# Interface edits in a minibinder against a putative prophage lambdaCh01 regulator

The target was a putative transcriptional regulator of prophage lambdaCh01 from Clostridia, or possibly one domain of it. Its site was mostly helical and combined hydrophobic surface with several charged side chains.

Target sequence: MSKSCRNIYKTSRVNAGFTQEQAAEILTVSVRSLADYETGKRIPSDEVVCAMVRTYDAKHLAYMHLKENTLVGRTYLPDVEFSDIAKSVLKLQKEISDMRKVNDSMIEIACDGIIDEHEEEEWKGIAKEIGDVAGAAMALMFLSNLA

Starting sequence of the 83-residue minibinder: NNKERVARALMYLFAYGISLMFQYGSAEDAMRFLKLIAKLMELFDQGKEGTEEYKETMAELIELLAKVMRERDERERRRRRRQ

The predicted pose of the binder on its target:
């Protein structure tokens, strides 16, 4: 197994079971270009990445491409860990549990009918936990797409 | 307040749109959705909600969502007719 499987394009090709020659033919790029993408010498265009996504059946690659290779993606797209399914299920269960604790706080604030400075901090925590649940759900969707 | 409401709307659009694009969208649809939502998040972070750029980006996002929803609905109507 290659020690260079850290590259997102290479990992996706290997997981889909294609050689570089097979993938390059389907993607209509030269083998040299594909090798350059997989070693990080060049970044593939969005059009090439879309072809990779179709060929490798890997929509998570589109997310990772934008997350790694654009300033906006690095800054604003949430981190998603592509670990095994068991770890992702445990992470989702934990985030759902944390959301339930935050939901109880939402009920208390609603019952008071008053949002003060202390309740503002709780609302910020609620928004963060909602984001964490969304991130965990995305990880599971991406993992099921890999399976 | 208004800023908080916009932030919640963006998070909802992100979660809903990802689900829609990955279930029913093409690779190109998913890529475009991710670019548009990331740009909306950037514009919001810069305090540009309400500008023409923000409104135009949101309009493009809404058009994309509507397109994929129509394709989903048409696919489901064909399935029911064929059984």

Initially, binder helix 2 ran from target Cys50 and Arg54 past Leu66 to Tyr76, while helix 1 met target residues including Lys59, Tyr63 and Pro78. All structures and binding outcomes were computed rather than measured. Each mutant was made from the best design so far, the incumbent, and compared with it.

## E4K and K35F

E4K with K35F probably weakened predicted binding. Binder Lys35 had formed a salt bridge with target Asp46 and rested on Leu66, whereas binder Glu4 only grazed target Trp123. Phenylalanine cannot supply that charge pair, but the mutant could not be placed reliably, and neither edit was isolated.

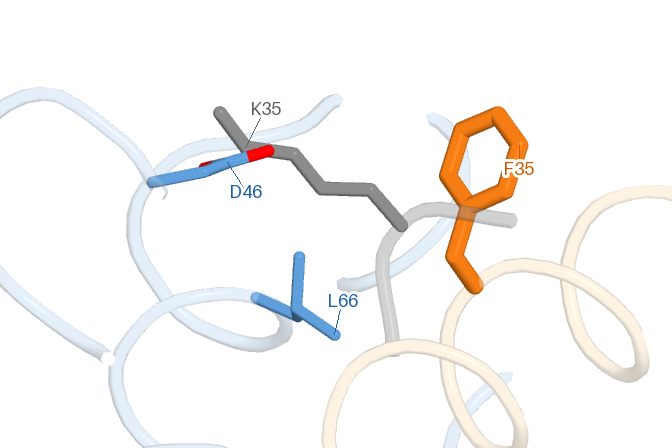
K35F near target Asp46 and Leu66, with the old side chain gray, the new one orange and target residues blue. Only one of the repeated predictions is pictured each time, with dashes for its possible hydrogen bonds; the description keeps to bonds found in a majority of the models.

## A27G and K35R

In this model, A27G with K35R appeared to make binding worse. In helix 2, binder Ala27 had sat against target Cys50 and Val53. Glycine removes that methyl group and favors helices less, while arginine keeps the charge at position 35 but alters its reach. No dependable pose emerged to distinguish these explanations.

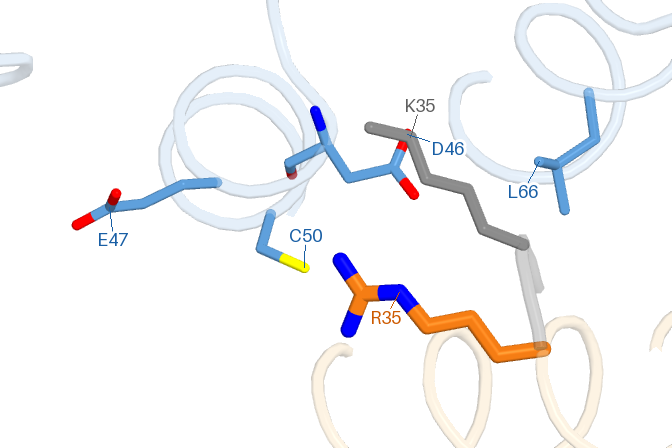
K35R beside target Asp46, Glu47, Cys50 and Leu66.

## A27R

Between the A27R mutant and the incumbent, the better predicted binder was the incumbent. The mutant's placement was uncertain, but a long, charged arginine plausibly did not fit where alanine had met target Cys50 and Val53.

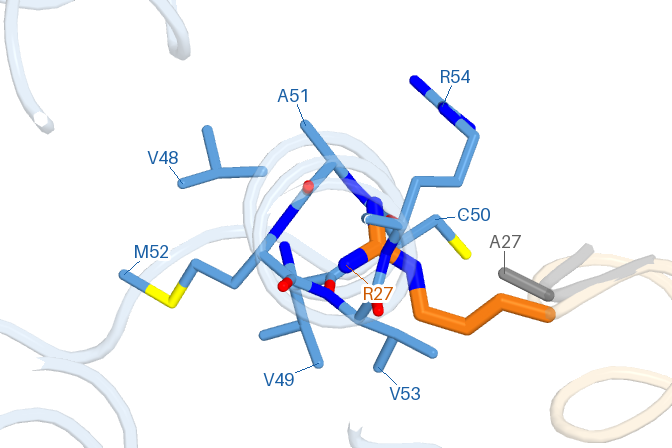
A27R overlaid on the earlier pose, near target Cys50, Val53 and Arg54.

## A38P and D45S

The A38P and D45S mutant showed reduced predicted binding and gave no reliable complex. Binder Ala38 had touched target Leu77, and binder Asp45 had hydrogen-bonded to target Tyr76. Proline may have distorted helix 2, or the shorter serine may have missed the tyrosine.

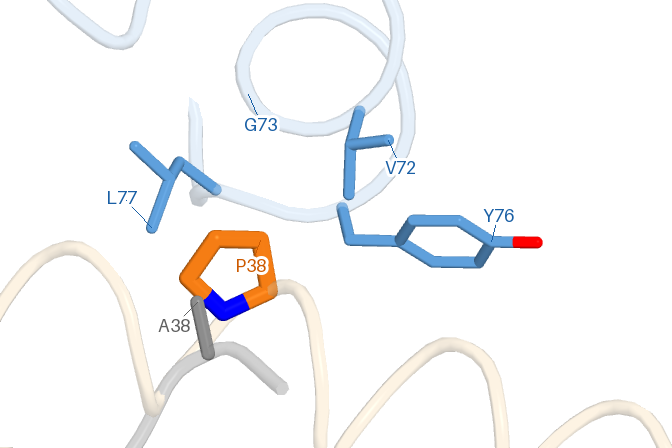
A38P beside target Val72, Gly73, Tyr76 and Leu77.

## F22I

F22I probably loosened binding in the model. Binder Phe22, in helix 1, had lain against target Lys59 and Phe142, with a backbone hydrogen bond to the lysine. Branched isoleucine may have replaced the flat ring poorly, although its contacts could not be established. The starting design remained the incumbent.

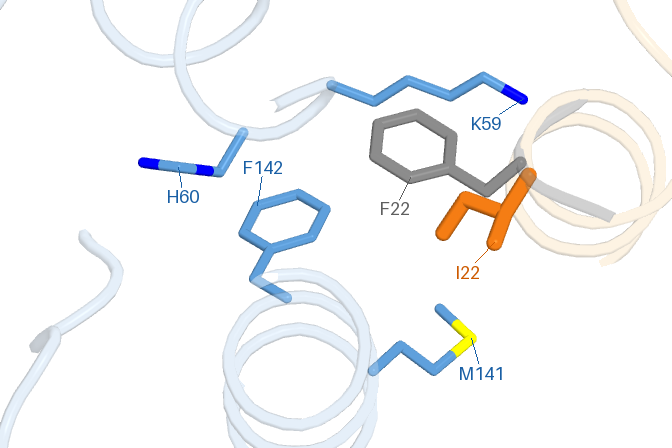
F22I overlaid on the earlier pose, near target Lys59 and Phe142.

## V6M and I37W

In this model, V6M with I37W appeared to make binding far better. Neither original residue had contacted the target steadily. Binder Trp37, in helix 2, now reached target Leu77 and Pro78, while binder Met6 only brushed target Leu143 and Leu146. The pose shifted, separating binder Ile18 from target Met138. A broad indole covering a hydrophobic loop was a plausible source of the gain, but the edits were not tested apart. Both were carried forward.

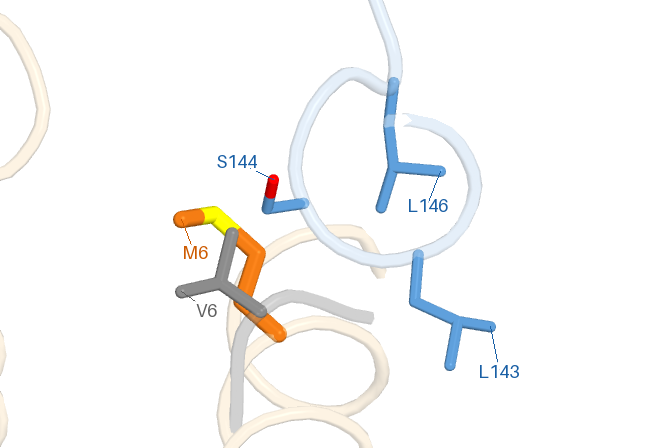
V6M near target Leu143 and Leu146, with the old binder overlaid on the new pose.

## K35A and W37A

Of the K35A and W37A mutant and the incumbent, the incumbent was predicted to bind far better. The truncations removed the charge that paired with target Asp46 and the ring that covered target Leu77 and Pro78. No trustworthy pose remained, and either loss could have dominated.

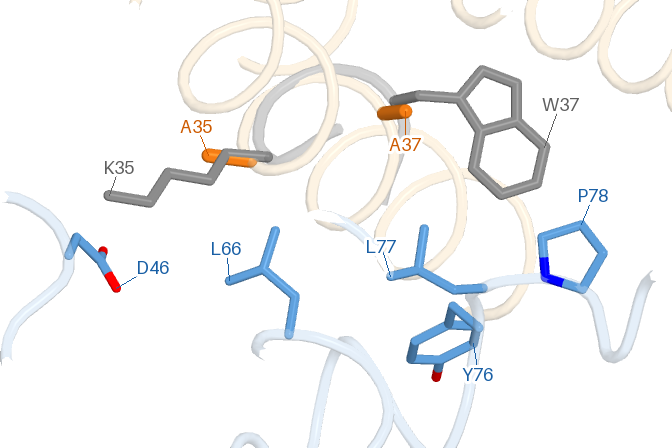
W37A and K35A overlaid on the earlier pose, near target Asp46, Leu66, Leu77 and Pro78.

## N2T and F14A

The N2T and F14A mutant showed greatly reduced predicted binding and could not be positioned with confidence. In helix 1, binder Asn2 had scarcely reached target Leu146, whereas binder Phe14 had rested on target Pro78. Lost aromatic packing was therefore the likelier cause, though unproven.

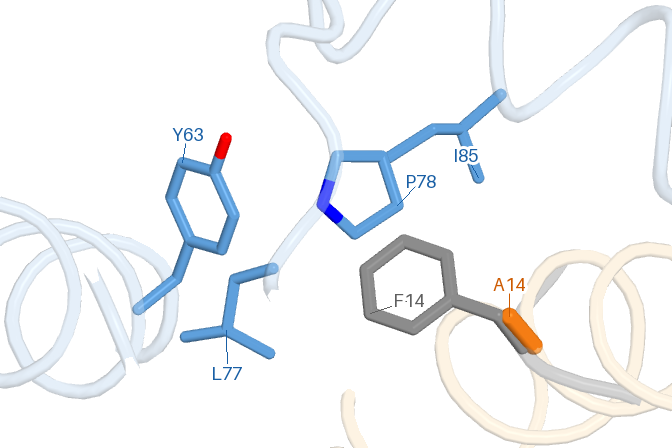
F14A overlaid on the earlier pose, near target Tyr63, Leu77 and Pro78.

## Y12A and A38L

Y12A with A38L probably left predicted binding about as tight. Binder Leu38 extended alanine's contact with target Leu77 to Leu66, Val72, Gly73 and Tyr76, while binder position 12 stayed marginal. Among other changes in the shifted pose, binder Ala27 and Glu28 left target Cys50, so gains and losses may have cancelled. The pair was not kept.

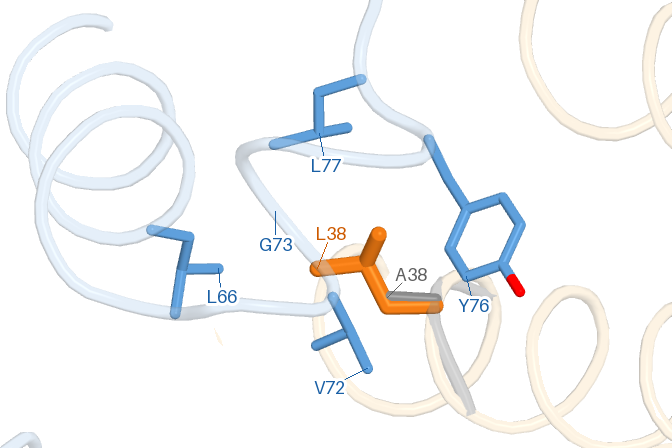
A38L near target Leu66, Val72 and Tyr76, with the old binder overlaid on the new pose.

## K3R and A30L

In this model, K3R with A30L appeared to improve binding. Binder Ala30, in helix 2, had hardly reached target Lys59; leucine packed against both Lys59 and Ala62. As the pose shifted, binder Met21 gained a backbone hydrogen bond to that lysine, although some packing was lost elsewhere. Binder position 3 had no steady contact in either form, suggesting, without proving, that the added hydrophobic bulk helped. Both edits were retained.

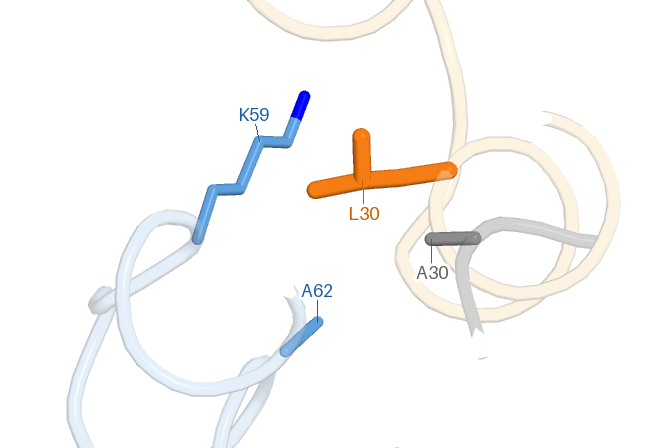
A30L beside target Lys59 and Ala62.

## R5E and E28Y

Between the R5E and E28Y mutant and the incumbent, the prediction favored the incumbent. Binder Tyr28 still met target Cys50 but lacked glutamate's salt bridge to target Arg54. Binder Glu5 gained contact with target Met106, which apparently did not compensate.

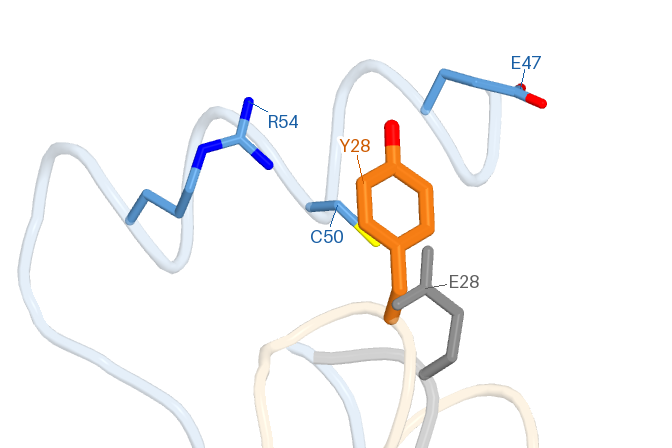
E28Y beside target Glu47, Cys50 and Arg54.

## M6L and E28F

The M6L and E28F mutant showed reduced computed binding. Binder position 6 lacked steady contact before and after. Binder Phe28 lost the salt bridge to target Arg54 and only skimmed Cys50 in a shifted pose, again suggesting that an acid suited this position better than a ring.

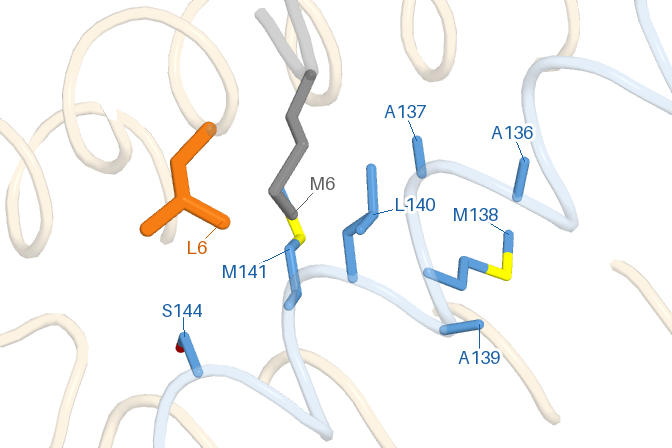
M6L with target Ala137, Leu140, Met141 and Ser144.

## A27D

A27D probably made modelled binding much weaker, and no credible pose was found. Aspartate put a charge where alanine had fitted against target Cys50 and Val53. Crowding and the cost of burying a carboxylate could explain the result, despite target Arg54 lying nearby.

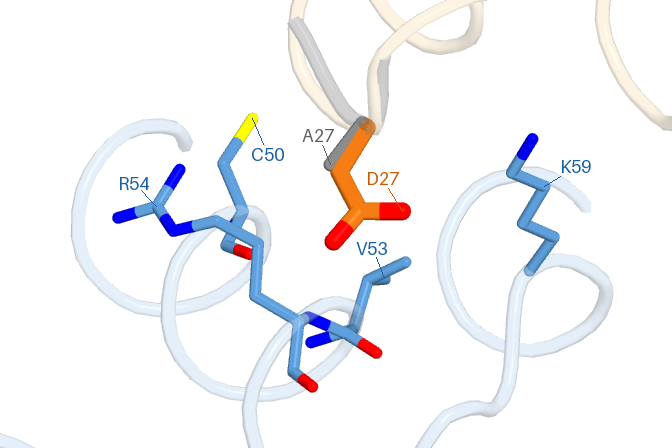
A27D overlaid on the earlier pose, near target Cys50, Val53 and Arg54.

## D45A

In this model, D45A appeared to worsen binding. Binder Ala45 still touched target Tyr76 but lost the hydrogen bond. The pose shifted, adding helix 1 contacts while parting binder Phe22 from target Phe82. The polar bond may have helped hold helix 2 in register.

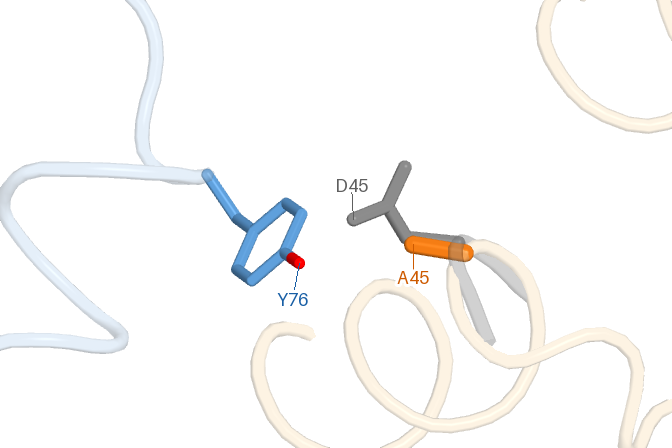
D45A beside target Tyr76, with the old binder overlaid on the new pose.

## F22I and M69Y

Of the F22I and M69Y mutant and the incumbent, the stronger predicted binder was the incumbent. Binder Ile22 kept the backbone bond to target Lys59, but its packing moved from Lys59, His60 and Phe82 to Met141 and Phe142. Binder position 69, in helix 3, lost target Asn103, and binder Phe14 lost target Tyr63. The result agreed with F22I alone, though M69Y may have contributed.

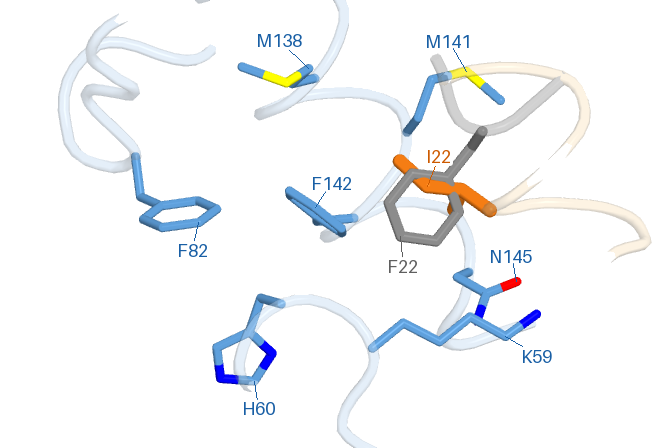
F22I among target Lys59, His60, Phe82, Met141 and Phe142.

## A38L

The A38L mutant showed improved predicted binding and became the incumbent. Where alanine had met only target Leu77, leucine also reached Leu66, Val72, Gly73 and Tyr76, apparently filling a hydrophobic hollow. The pose shifted, but this time the contacts with target Cys50 survived. The earlier tie could have reflected either the accompanying Y12A or the absence of K3R and A30L.

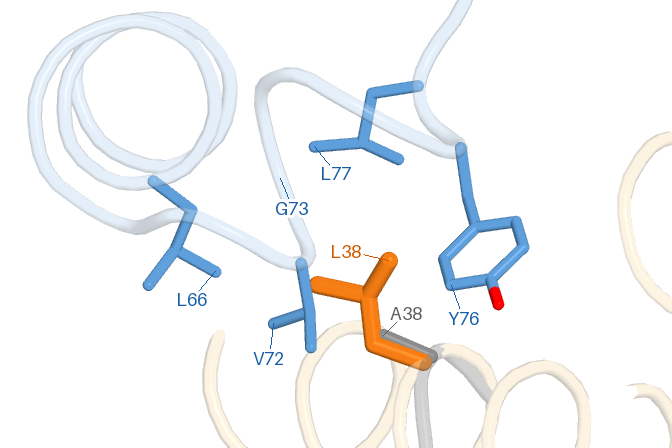
A38L near target Leu66, Gly73 and Leu77, with the old binder overlaid on the new pose.

## A27G and K35M

A27G with K35M probably left predicted binding far weaker. Binder Gly27 lost target Cys50 and only grazed Val53 and Lys59. Binder Met35 still lay against target Asp46 and Leu66 but formed no salt bridge, and helix 1 shed contacts as the pose moved. Both the methyl group and the charge may have mattered.

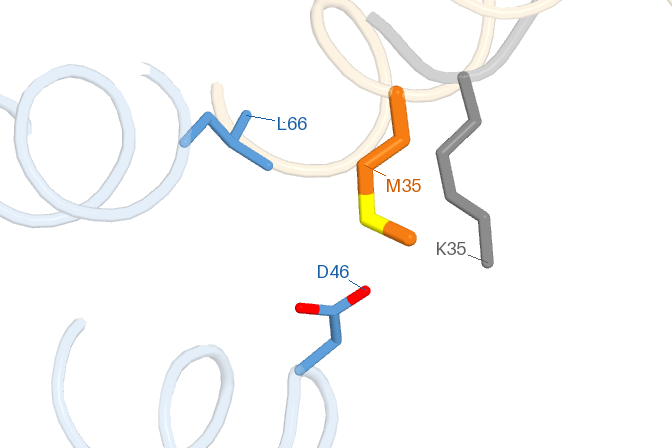
K35M beside target Asp46 and Leu66.

## Y12A and E42V

In this model, Y12A with E42V appeared to leave binding no better or worse. Binder position 12 gave up packing against target Met106, Ala134 and Met138, while binder Val42 kept target Val72 and added Tyr76. The contacts did not reveal whether the effects cancelled or were both small. Neither edit was kept.

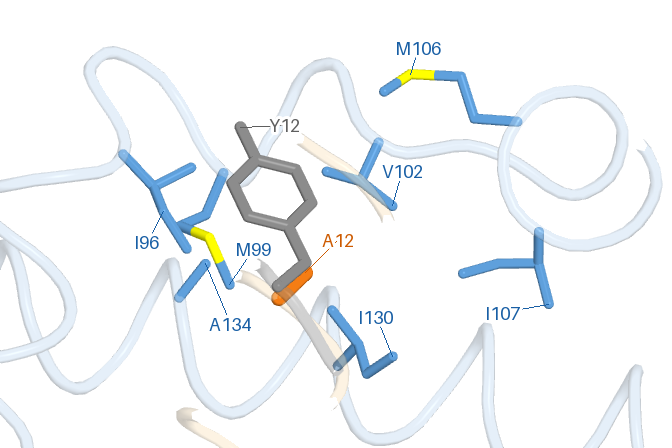
Y12A among target Met99, Val102, Met106, Ile130 and Ala134.

## The final design and what the predictions favored

The best design carried K3R, V6M, A30L, I37W and A38L. It was predicted to bind far better than the start, with a confidently modelled interface.

Final sequence: NNRERMARALMYLFAYGISLMFQYGSAEDLMRFLKLWLKLMELFDQGKEGTEEYKETMAELIELLAKVMRERDERERRRRRRQ

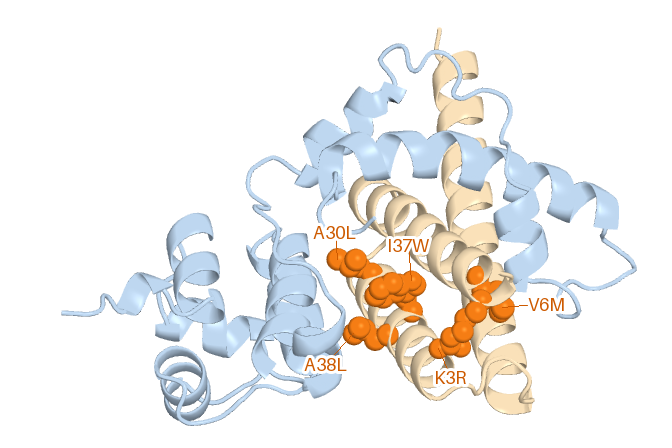
The final complex, with the target pale blue, the binder pale orange and side chains differing from the start as orange spheres.

The predictions favored a hydrophobic face on binder helix 2: leucine at 38 between target Leu66 and Leu77, tryptophan at 37 against target Tyr76 and Leu77, and leucine at 30 against target Lys59 and Ala62. Only the first was tested alone. On binder helix 1, they favored aromatic rings, with Phe22 beside target Lys59 and, less certainly, Phe14 beside target Pro78.

Around this face, the favored designs paired binder Glu28 with target Arg54, binder Lys35 with target Asp46, and binder Asp45 with target Tyr76, although evidence for the salt bridges came only from double mutants. Binder position 27 did best as a small, nonpolar alanine. The predictions argued against charge or glycine there, proline at 38, removing the interface rings at 14, 22 and 37, and trading the polar pairs for packing alone.